Nanobody edits at the surface of a bacterial DNA polymerase beta

The target is a bacterial protein annotated as DNA polymerase beta, possibly a single domain of it.

Target sequence: MKEFDTTNNKILDELVRRILKVVKPKRLILFGSAARGEMNSESDLDILVVMPDGIHRRRTAQTIYRSLTGLGMAKDIIVVTETDVKEHGANTSLVLYPALREGKELYYATG

Starting nanobody sequence: QVQLQESGGGLVQAGGSLRLSCAASGNIFSYNPMGWYRQAPGKEREFVAAIFISTLTEYADSVKGRFTISRDNAKNTVYLQMNSLKPEDTAVYYCASGGPRYWGQGTQVTVSS

Computed backbone of the complex, before any changes:
């Protein structure tokens, strides 16, 4: 239990460091099974990346995926903007809703 | 739910040092962001320092080089070492967690001339 959580922390630490090297997000949010403490070796890391408005979401996601090459765990990276969160964050039909309610903040911009 | 309790505040002379502690309890993980904010009378609460997963840290420009945030995950405790204190550092200091989402009750720091 504790040993598995320690290994996941190292993977999450490296993931955050790599993402921050290539983009300047407003928030990084872990959601899904990992955020609920239900991770196993077959689980994906579900990461919501909240970016400033004006970025290209798909291109940003591709940049992030490339930076995570070789991390050793499956990743699902969802890039949204601050306006996306404001306009759609309460919509229960979107993946954004459970990520914002149940997710664990890994990073937030301080400025 | 996360509960936060600050301690270590007090009165100190300018140029002095003080270490604040924040004990966290409840449903907390070692990768939860923890941080310190402060609020002087009549001013808005402002960011001071944050520590993220592992040892990734961020500081307000006004405290860089003087303040150090650290955490002890075994104790679920976050520290703010404050050196070279100035009267303008006088404020209530709040511990915060989760983006921040949870706040402590605050501890008073008073720096006299």
């Amino acid at each position: 239990m504790k040993e598995f959580d320690t290994t996941n922390n190292k993977i999450l630490d490296e993931l955050v460091r790599r993402i921050l090297k290539v983009v300047k997000p407003k928030r990084l949010i872990l959601f899904g099974s990992a955020a609920r403490g239900e991770m196993n070796s077959e689980s994906d890391l579900d990461i919501l990346v909240v970016m400033p408005d004006g970025i290209h979401r798909r291109r940003t996601a591709q940049t992030i995926y490339r930076s995570l090459t070789g991390l050793g765990m499956a990743k699902d990276i969802i890039v949204v903007t601050e306006t996306d969160v404001k306009e759609h964050g309460a919509n229960t039909s979107l993946v954004l809703y459970p990520a914002l309610r149940e997710g664990k903040e890994l990073y937030y911009a301080t400025g | 739910q996360v509960q936060l309790q600050e301690s270590g505040g007090g009165l100190v002379q300018a140029g002095g040092s003080l270490r604040l502690s924040c004990a966290a309890s409840g449903n907390i993980f070692s990768y939860n962001p923890m941080g310190w904010y402060r609020q002087a009378p009549g001013k808005e609460r402002e960011f001071v320092a944050a520590i993220f997963i592992s040892t990734l840290t961020e500081y307000a420009d006004s405290v860089k080089g003087r303040f150090t945030i650290s955490r002890d995950n075994a104790k679920n405790t976050v520290y703010l070492q404050m050196n070279s204190l100035k009267p303008e550092d006088t404020a209530v200091y709040y511990c915060a967690s989760g983006g921040p989402r949870y706040w402590g009750q605050g501890t008073q720091v008073t720096v006299s001339s």

The site combines a helical face, running from target N9 to L20, with a neighbouring strand, K104 to Y108, and the loop residue T110. In the starting design, CDR1 and CDR2 each reach both helix and strand, while P100 of CDR3 rests on target Y108 and framework F47 on target T110. Numbering is sequential along each chain and follows no antibody scheme.

All structures and binding outcomes here are computed, and none comes from experiment. Each step edits the best design so far, called the parent.

Step 1. I53V shortens a CDR2 side chain that lies against target L12 and D13. Predicted affinity increases greatly, and this design becomes the parent. Valine keeps both contacts, while binder T55 gains a hydrogen bond to target R17 and binder Y31 reaches target F4; binder E58 loses some packing on target T110. The smaller side chain may let the loop settle better against the helix.

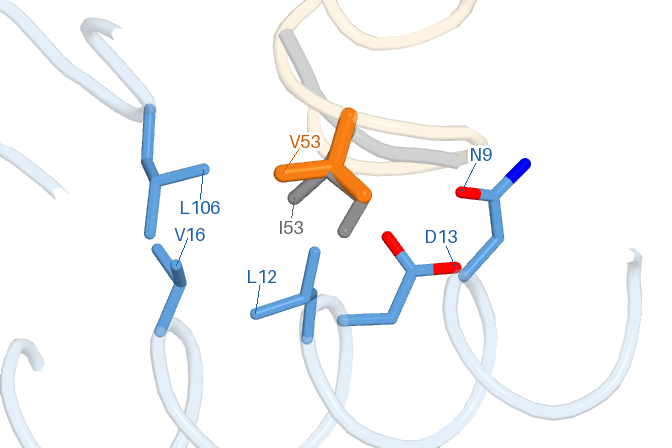
I53V near target L12 and D13, with the old side chain gray, the new one orange and target residues blue. Only one of the repeated predictions is pictured each time, with dashes for its possible hydrogen bonds; some don't hold up in repeat predictions, and the text doesn't count them.

Step 2. E58D shortens the CDR2 glutamate that hydrogen bonds to target Y107 and T110 and leans on Y107. The variant ranks far worse. Aspartate holds only T110, and binder S54 loses its backbone hydrogen bond to target D13. The charge is the same, so reach probably matters in this setting.

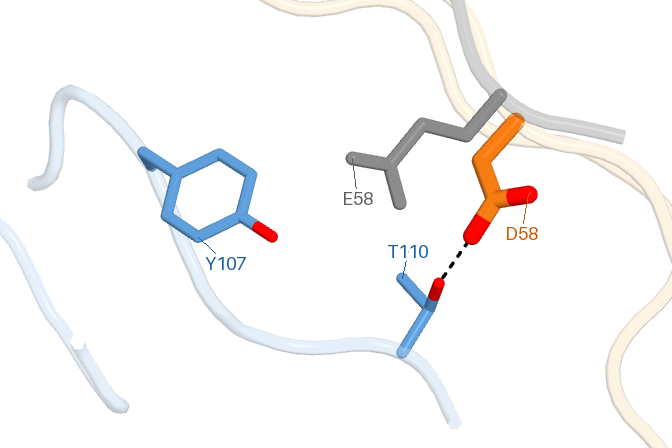
E58D beside target Y107 and T110.

Step 3. I28L/V53N/S54G alters an I28 with no stable contact, the valine against target L12 and D13, and a serine hydrogen bonded to D13. Predicted binding is greatly reduced, and the model cannot place the nanobody reliably. A polar amide beside L12 or the missing serine hydroxyl could contribute, but the edits cannot be separated.

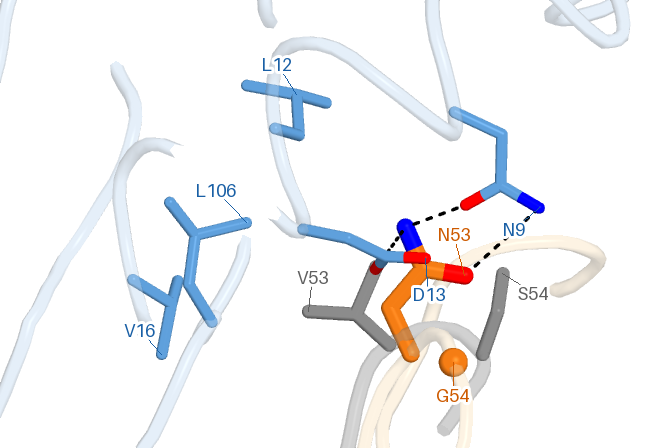
V53N and S54G near target N9, L12 and D13.

Step 4. F29W/F52I/L56D replaces F29, which rests on target K104, F52, which covers target Y107, Y108 and T110, and L56, which grazes target V16, R17, L20 and Y107. The design comes out far behind in the prediction, with an uncertain binding position. Removing a ring from the tyrosines and putting charge near hydrophobic residues are both plausible costs.

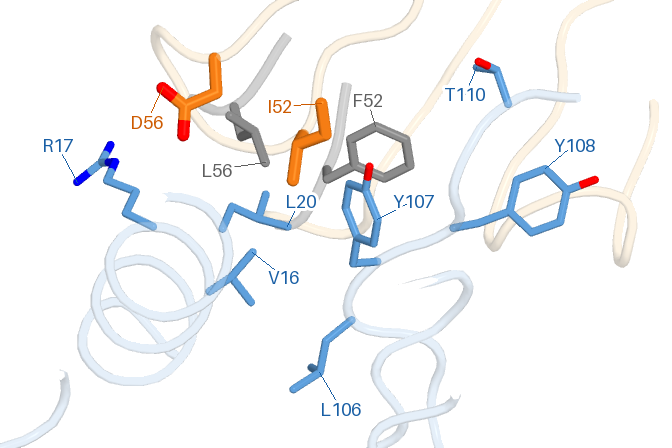
F52I and L56D among target V16, R17, L20, Y107 and Y108.

Step 5. F29L/Y31G/E58D changes the ring on target K104, the CDR1 tyrosine against target F4, K104 and L106, and the glutamate bonded to target Y107 and T110. Predicted affinity is much lower, and no dependable complex emerges. E58D is already costly alone, so the effect of losing the rings remains unclear.

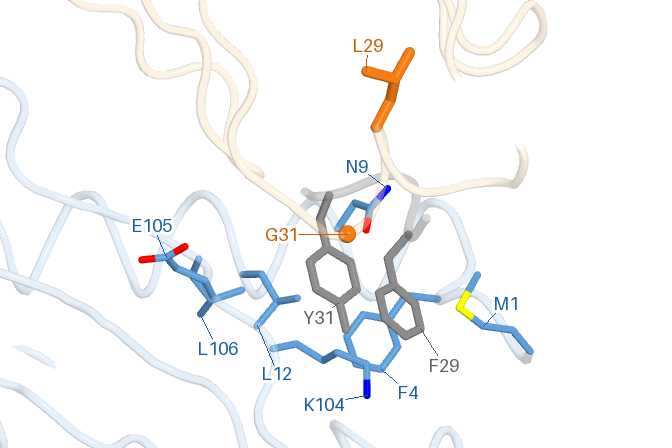
Y31G and F29L, overlaid on the parent's pose, near target F4, K104 and L106.

Step 6. T55S removes a methyl group from the CDR2 threonine that hydrogen bonds to target R17. Predicted affinity decreases sharply, and the placement becomes uncertain. Since serine retains a hydroxyl, the contacts do not explain this; threonine's branch may help orient that group or shape the loop.

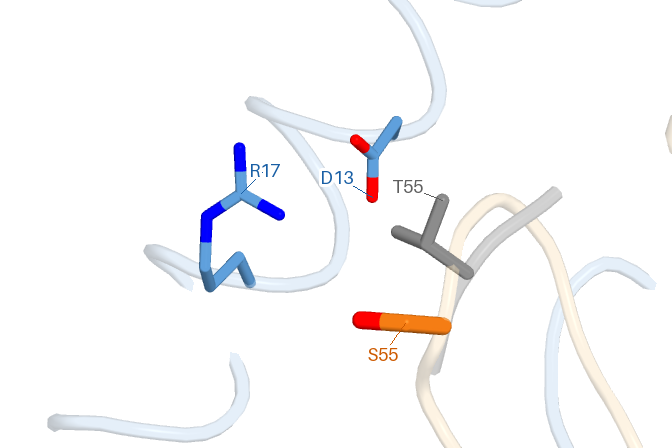
T55S beside target D13 and R17.

Step 7. V53G/E58D removes the side chain against target L12 and D13 and shortens the one bonded to target Y107 and T110. Predicted binding is essentially unchanged, and the parent stays. G53 only brushes D13, D58 holds only T110, and binder T55 releases target R17. CDR1 rearranges: Y31 leaves target F4 and K104 for N9 and a hydrogen bond to the L12 backbone, while F29 reaches target L106. These new contacts may offset the cost that E58D carries alone.

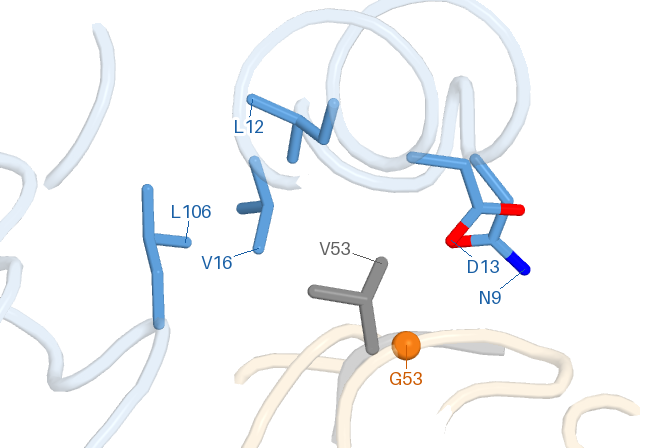
V53G near target N9, L12, D13 and V16.

Step 8. N27W/P33E/A50Q changes an N27 without lasting contacts, the CDR1 proline against target E105 and Y108, and an alanine that skims target Y108 and T110. The variant ranks far worse and has no well-defined position on the target. Charge repulsion from E105 or crowding by the glutamine could be responsible, though neither is tested alone.

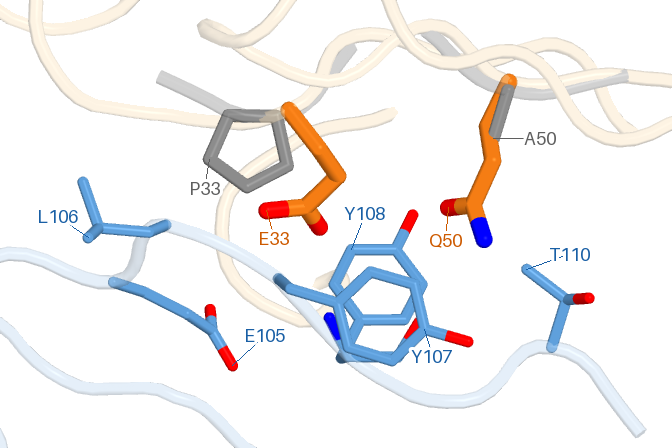
P33E and A50Q, overlaid on the parent's pose, near target E105, Y108 and T110.

Step 9. F29Y/N32S adds a hydroxyl to the ring on target K104 and shrinks a CDR1 asparagine that makes no stable contact. Predicted binding is improved, and both edits enter the parent. Y29 stays on K104, and S32 remains clear of the target. Binder Y31 exchanges target F4 for L12 and L30, and binder P33 gains target L106. CDR1 appears to sit better on this hydrophobic patch, through either edit or both.

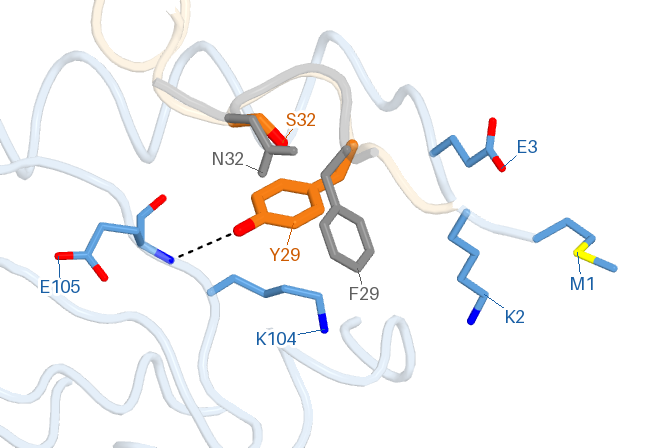
F29Y and N32S with target E3, K104 and E105.

Step 10. T55Q lengthens the residue that hydrogen bonds to target R17 and, through its backbone, to target D13. Predicted affinity is much lower. Glutamine makes no lasting contact, and binder S54 loses its backbone bond to D13. Together with T55S, this suggests that threonine's compact, branched shape matters as well as its polarity.

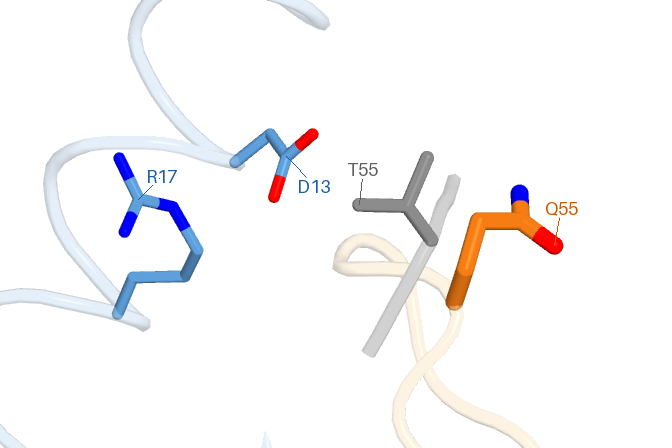
T55Q beside target D13 and R17.

Step 11. Y31E puts an acid in place of the ring lying against target L12, L30, K104 and L106. The design comes out far behind in the prediction, and its placement is unreliable. A carboxylate among leucines would probably be costly to strip of water, even with a lysine nearby.

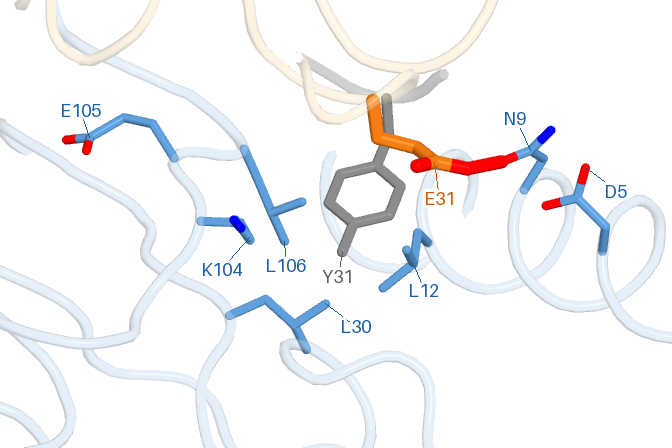
Y31E among target L12, L30, K104 and L106.

Step 12. E58L makes the hydrogen-bond partner of target Y107 and T110 nonpolar. Predicted binding is greatly reduced. Leucine merely grazes T110, and binder F52 loses its contact there. Binder T55 gains a hydrogen bond to target D13, apparently too little to replace the bonds that leucine cannot form.

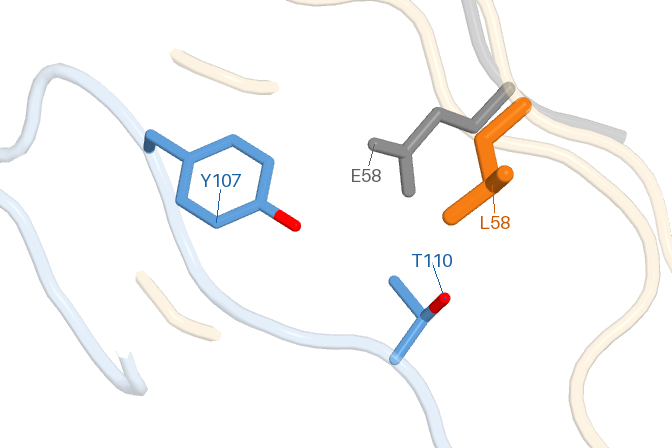
E58L beside target Y107 and T110.

Step 13. Y29L/A50V/E58Q alters the ring on target K104, the alanine lightly touching target Y108 and T110, and the glutamate bonded to target Y107 and T110. The variant ranks far worse, without a trustworthy model of the complex. Glutamine keeps glutamate's length without its charge, but the accompanying edits prevent a verdict on that difference.

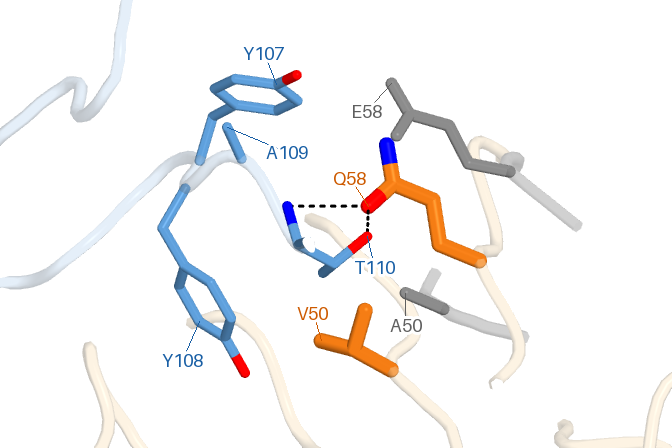
E58Q and A50V near target Y107, Y108 and T110.

Step 14. V53W enlarges the side chain now resting on target N9, L12 and D13. Predicted affinity decreases greatly. Tryptophan keeps these contacts, adds target F4 and L106, and forms a backbone-to-backbone hydrogen bond with L106. However, the nanobody shifts: its S30 loses a hydrogen bond to target N9, and its Y31 leaves target L12 and L30. The large ring seems to gain its contacts by displacing CDR1.

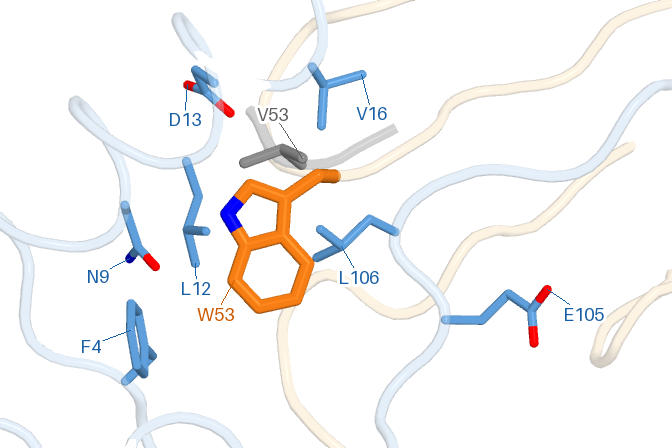
V53W among target F4, N9, L12, D13 and L106.

Step 15. Y31G deletes the side chain against target L12, L30, K104 and L106. Predicted affinity is much lower. Glycine holds no stable contact, so, as with Y31E, the likely cost is the loss of a broad ring covering the leucines.

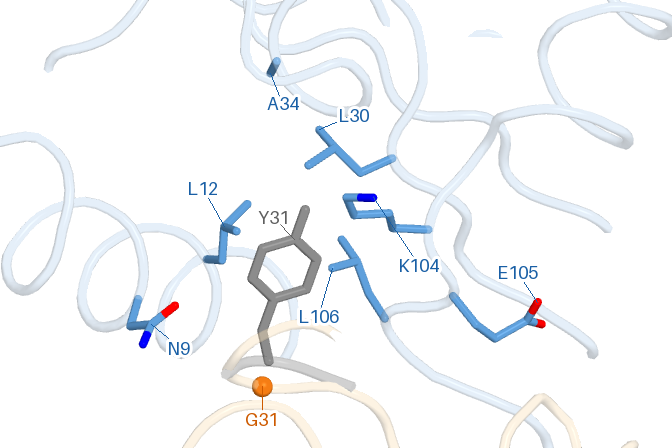
Y31G near target L12, L30, K104 and L106.

Step 16. Y29M exchanges the ring on target K104 for a flexible chain. The design comes out far behind in the prediction. Methionine makes no persistent contact, which suggests that a flat ring better suits the lysine's hydrocarbon stem and charged tip.

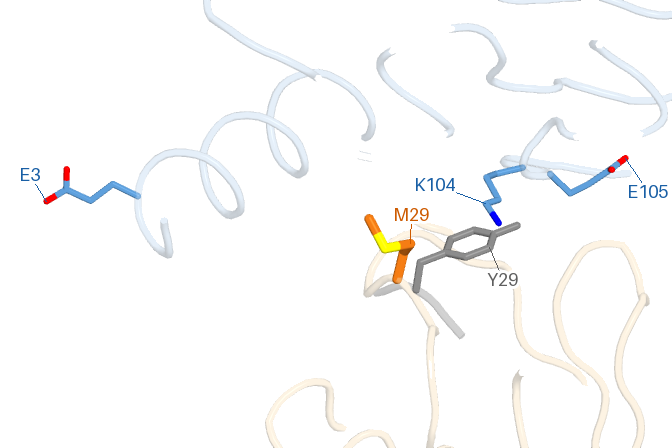
Y29M near target E3, K104 and E105.

Step 17. S54L/L56I/G98N replaces the serine hydrogen bonded to target D13, the leucine against target L20 and Y107, and a CDR3 glycine with no stable contact. Predicted affinity increases, and all three edits pass into the parent. L54 lies on target N9, K10 and D13, keeping the backbone bond to D13. I56 moves onto target D13, V16 and R17, while N98 only brushes target Y108. Binder V53 trades target N9 for V16, binder Y31 picks up N9, and binder T55 adds a hydrogen bond to D13. Fuller coverage of the helix plausibly explains the gain, though no edit is isolated here.

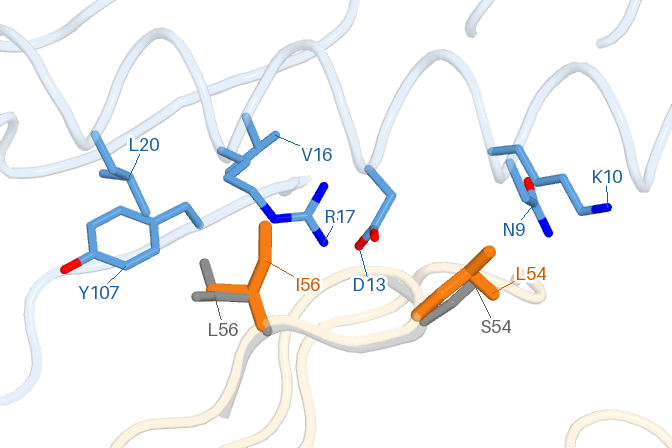
L56I and S54L along target N9, K10, D13, V16 and R17.

Step 18. L54G removes the side chain lying on target N9, K10 and D13. The variant ranks worse. Glycine scarcely meets D13, binder T55 loses its backbone bond to that residue, and binder Y31 and F52 lose target N9 and T110 respectively, although binder V53 regains N9. Leucine thus appears to add packing and steady the loop.

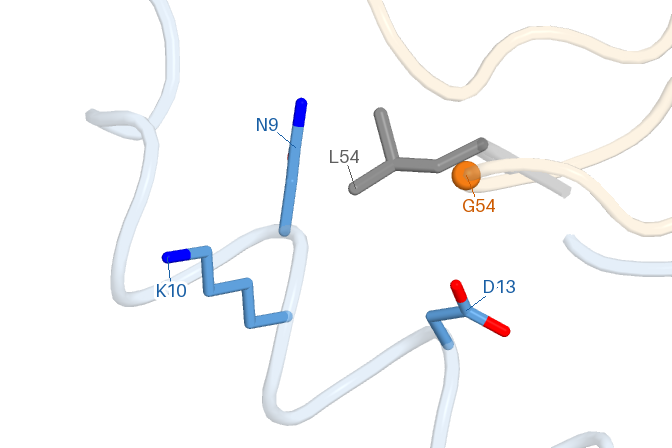
L54G beside target N9, K10 and D13.

Step 19. Y29K/A50G/G99I changes the tyrosine that rests on target K104 and E105 and hydrogen bonds to the E105 backbone, together with residues that lightly touch target T110 and Y108, respectively. Predicted binding is greatly reduced, and the model finds no reliable placement. Swapping the ring for a positive charge beside K104 is one possible cause among the three edits.

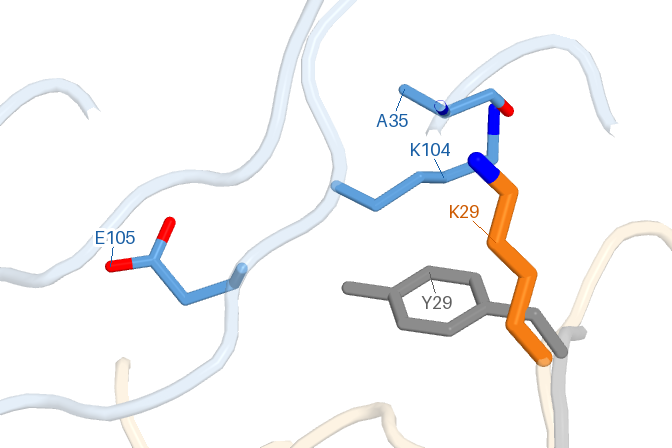
Y29K, overlaid on the parent's pose, near target A35, K104 and E105.

The best design overall comes from step 17 and carries F29Y/N32S/I53V/S54L/L56I/G98N. Its predicted affinity is far higher than that of the starting design, and its interface is modelled with confidence.

Final nanobody sequence: QVQLQESGGGLVQAGGSLRLSCAASGNIYSYSPMGWYRQAPGKEREFVAAIFVLTITEYADSVKGRFTISRDNAKNTVYLQMNSLKPEDTAVYYCASNGPRYWGQGTQVTVSS

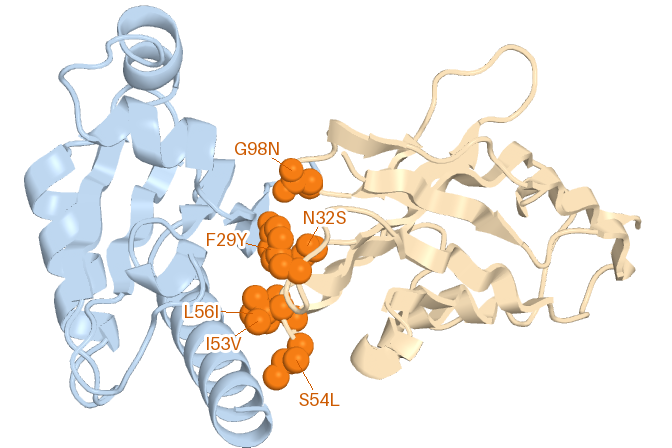
The final complex, with the target pale blue, the binder pale orange and side chains that differ from the start as orange spheres.

The predictions favor a binder that holds helix and strand together. In CDR1, they favor an aromatic ring at position 29 against target K104 and tyrosine at 31 over target L12, L30 and L106. In CDR2, they favor a compact valine at 53, leucine at 54 along the helix, and threonine at 55 bonding to target D13 and R17. Glutamate at 58 supplies the reach and polarity to bridge target Y107 and T110. Binder S30, P33, F47, F52, I56 and P100 complete the modelled interface, though none is tested alone.

The predictions disfavor removing the CDR1 rings, placing an acid at 31 or a bulky ring at 53, stripping 54 to glycine, and exchanging T55 for serine or glutamine. Leucine at 58 is also disfavored, and aspartate there is tolerated only alongside glycine at 53. Extra contacts at one position appear to help only when the neighbouring residues stay seated.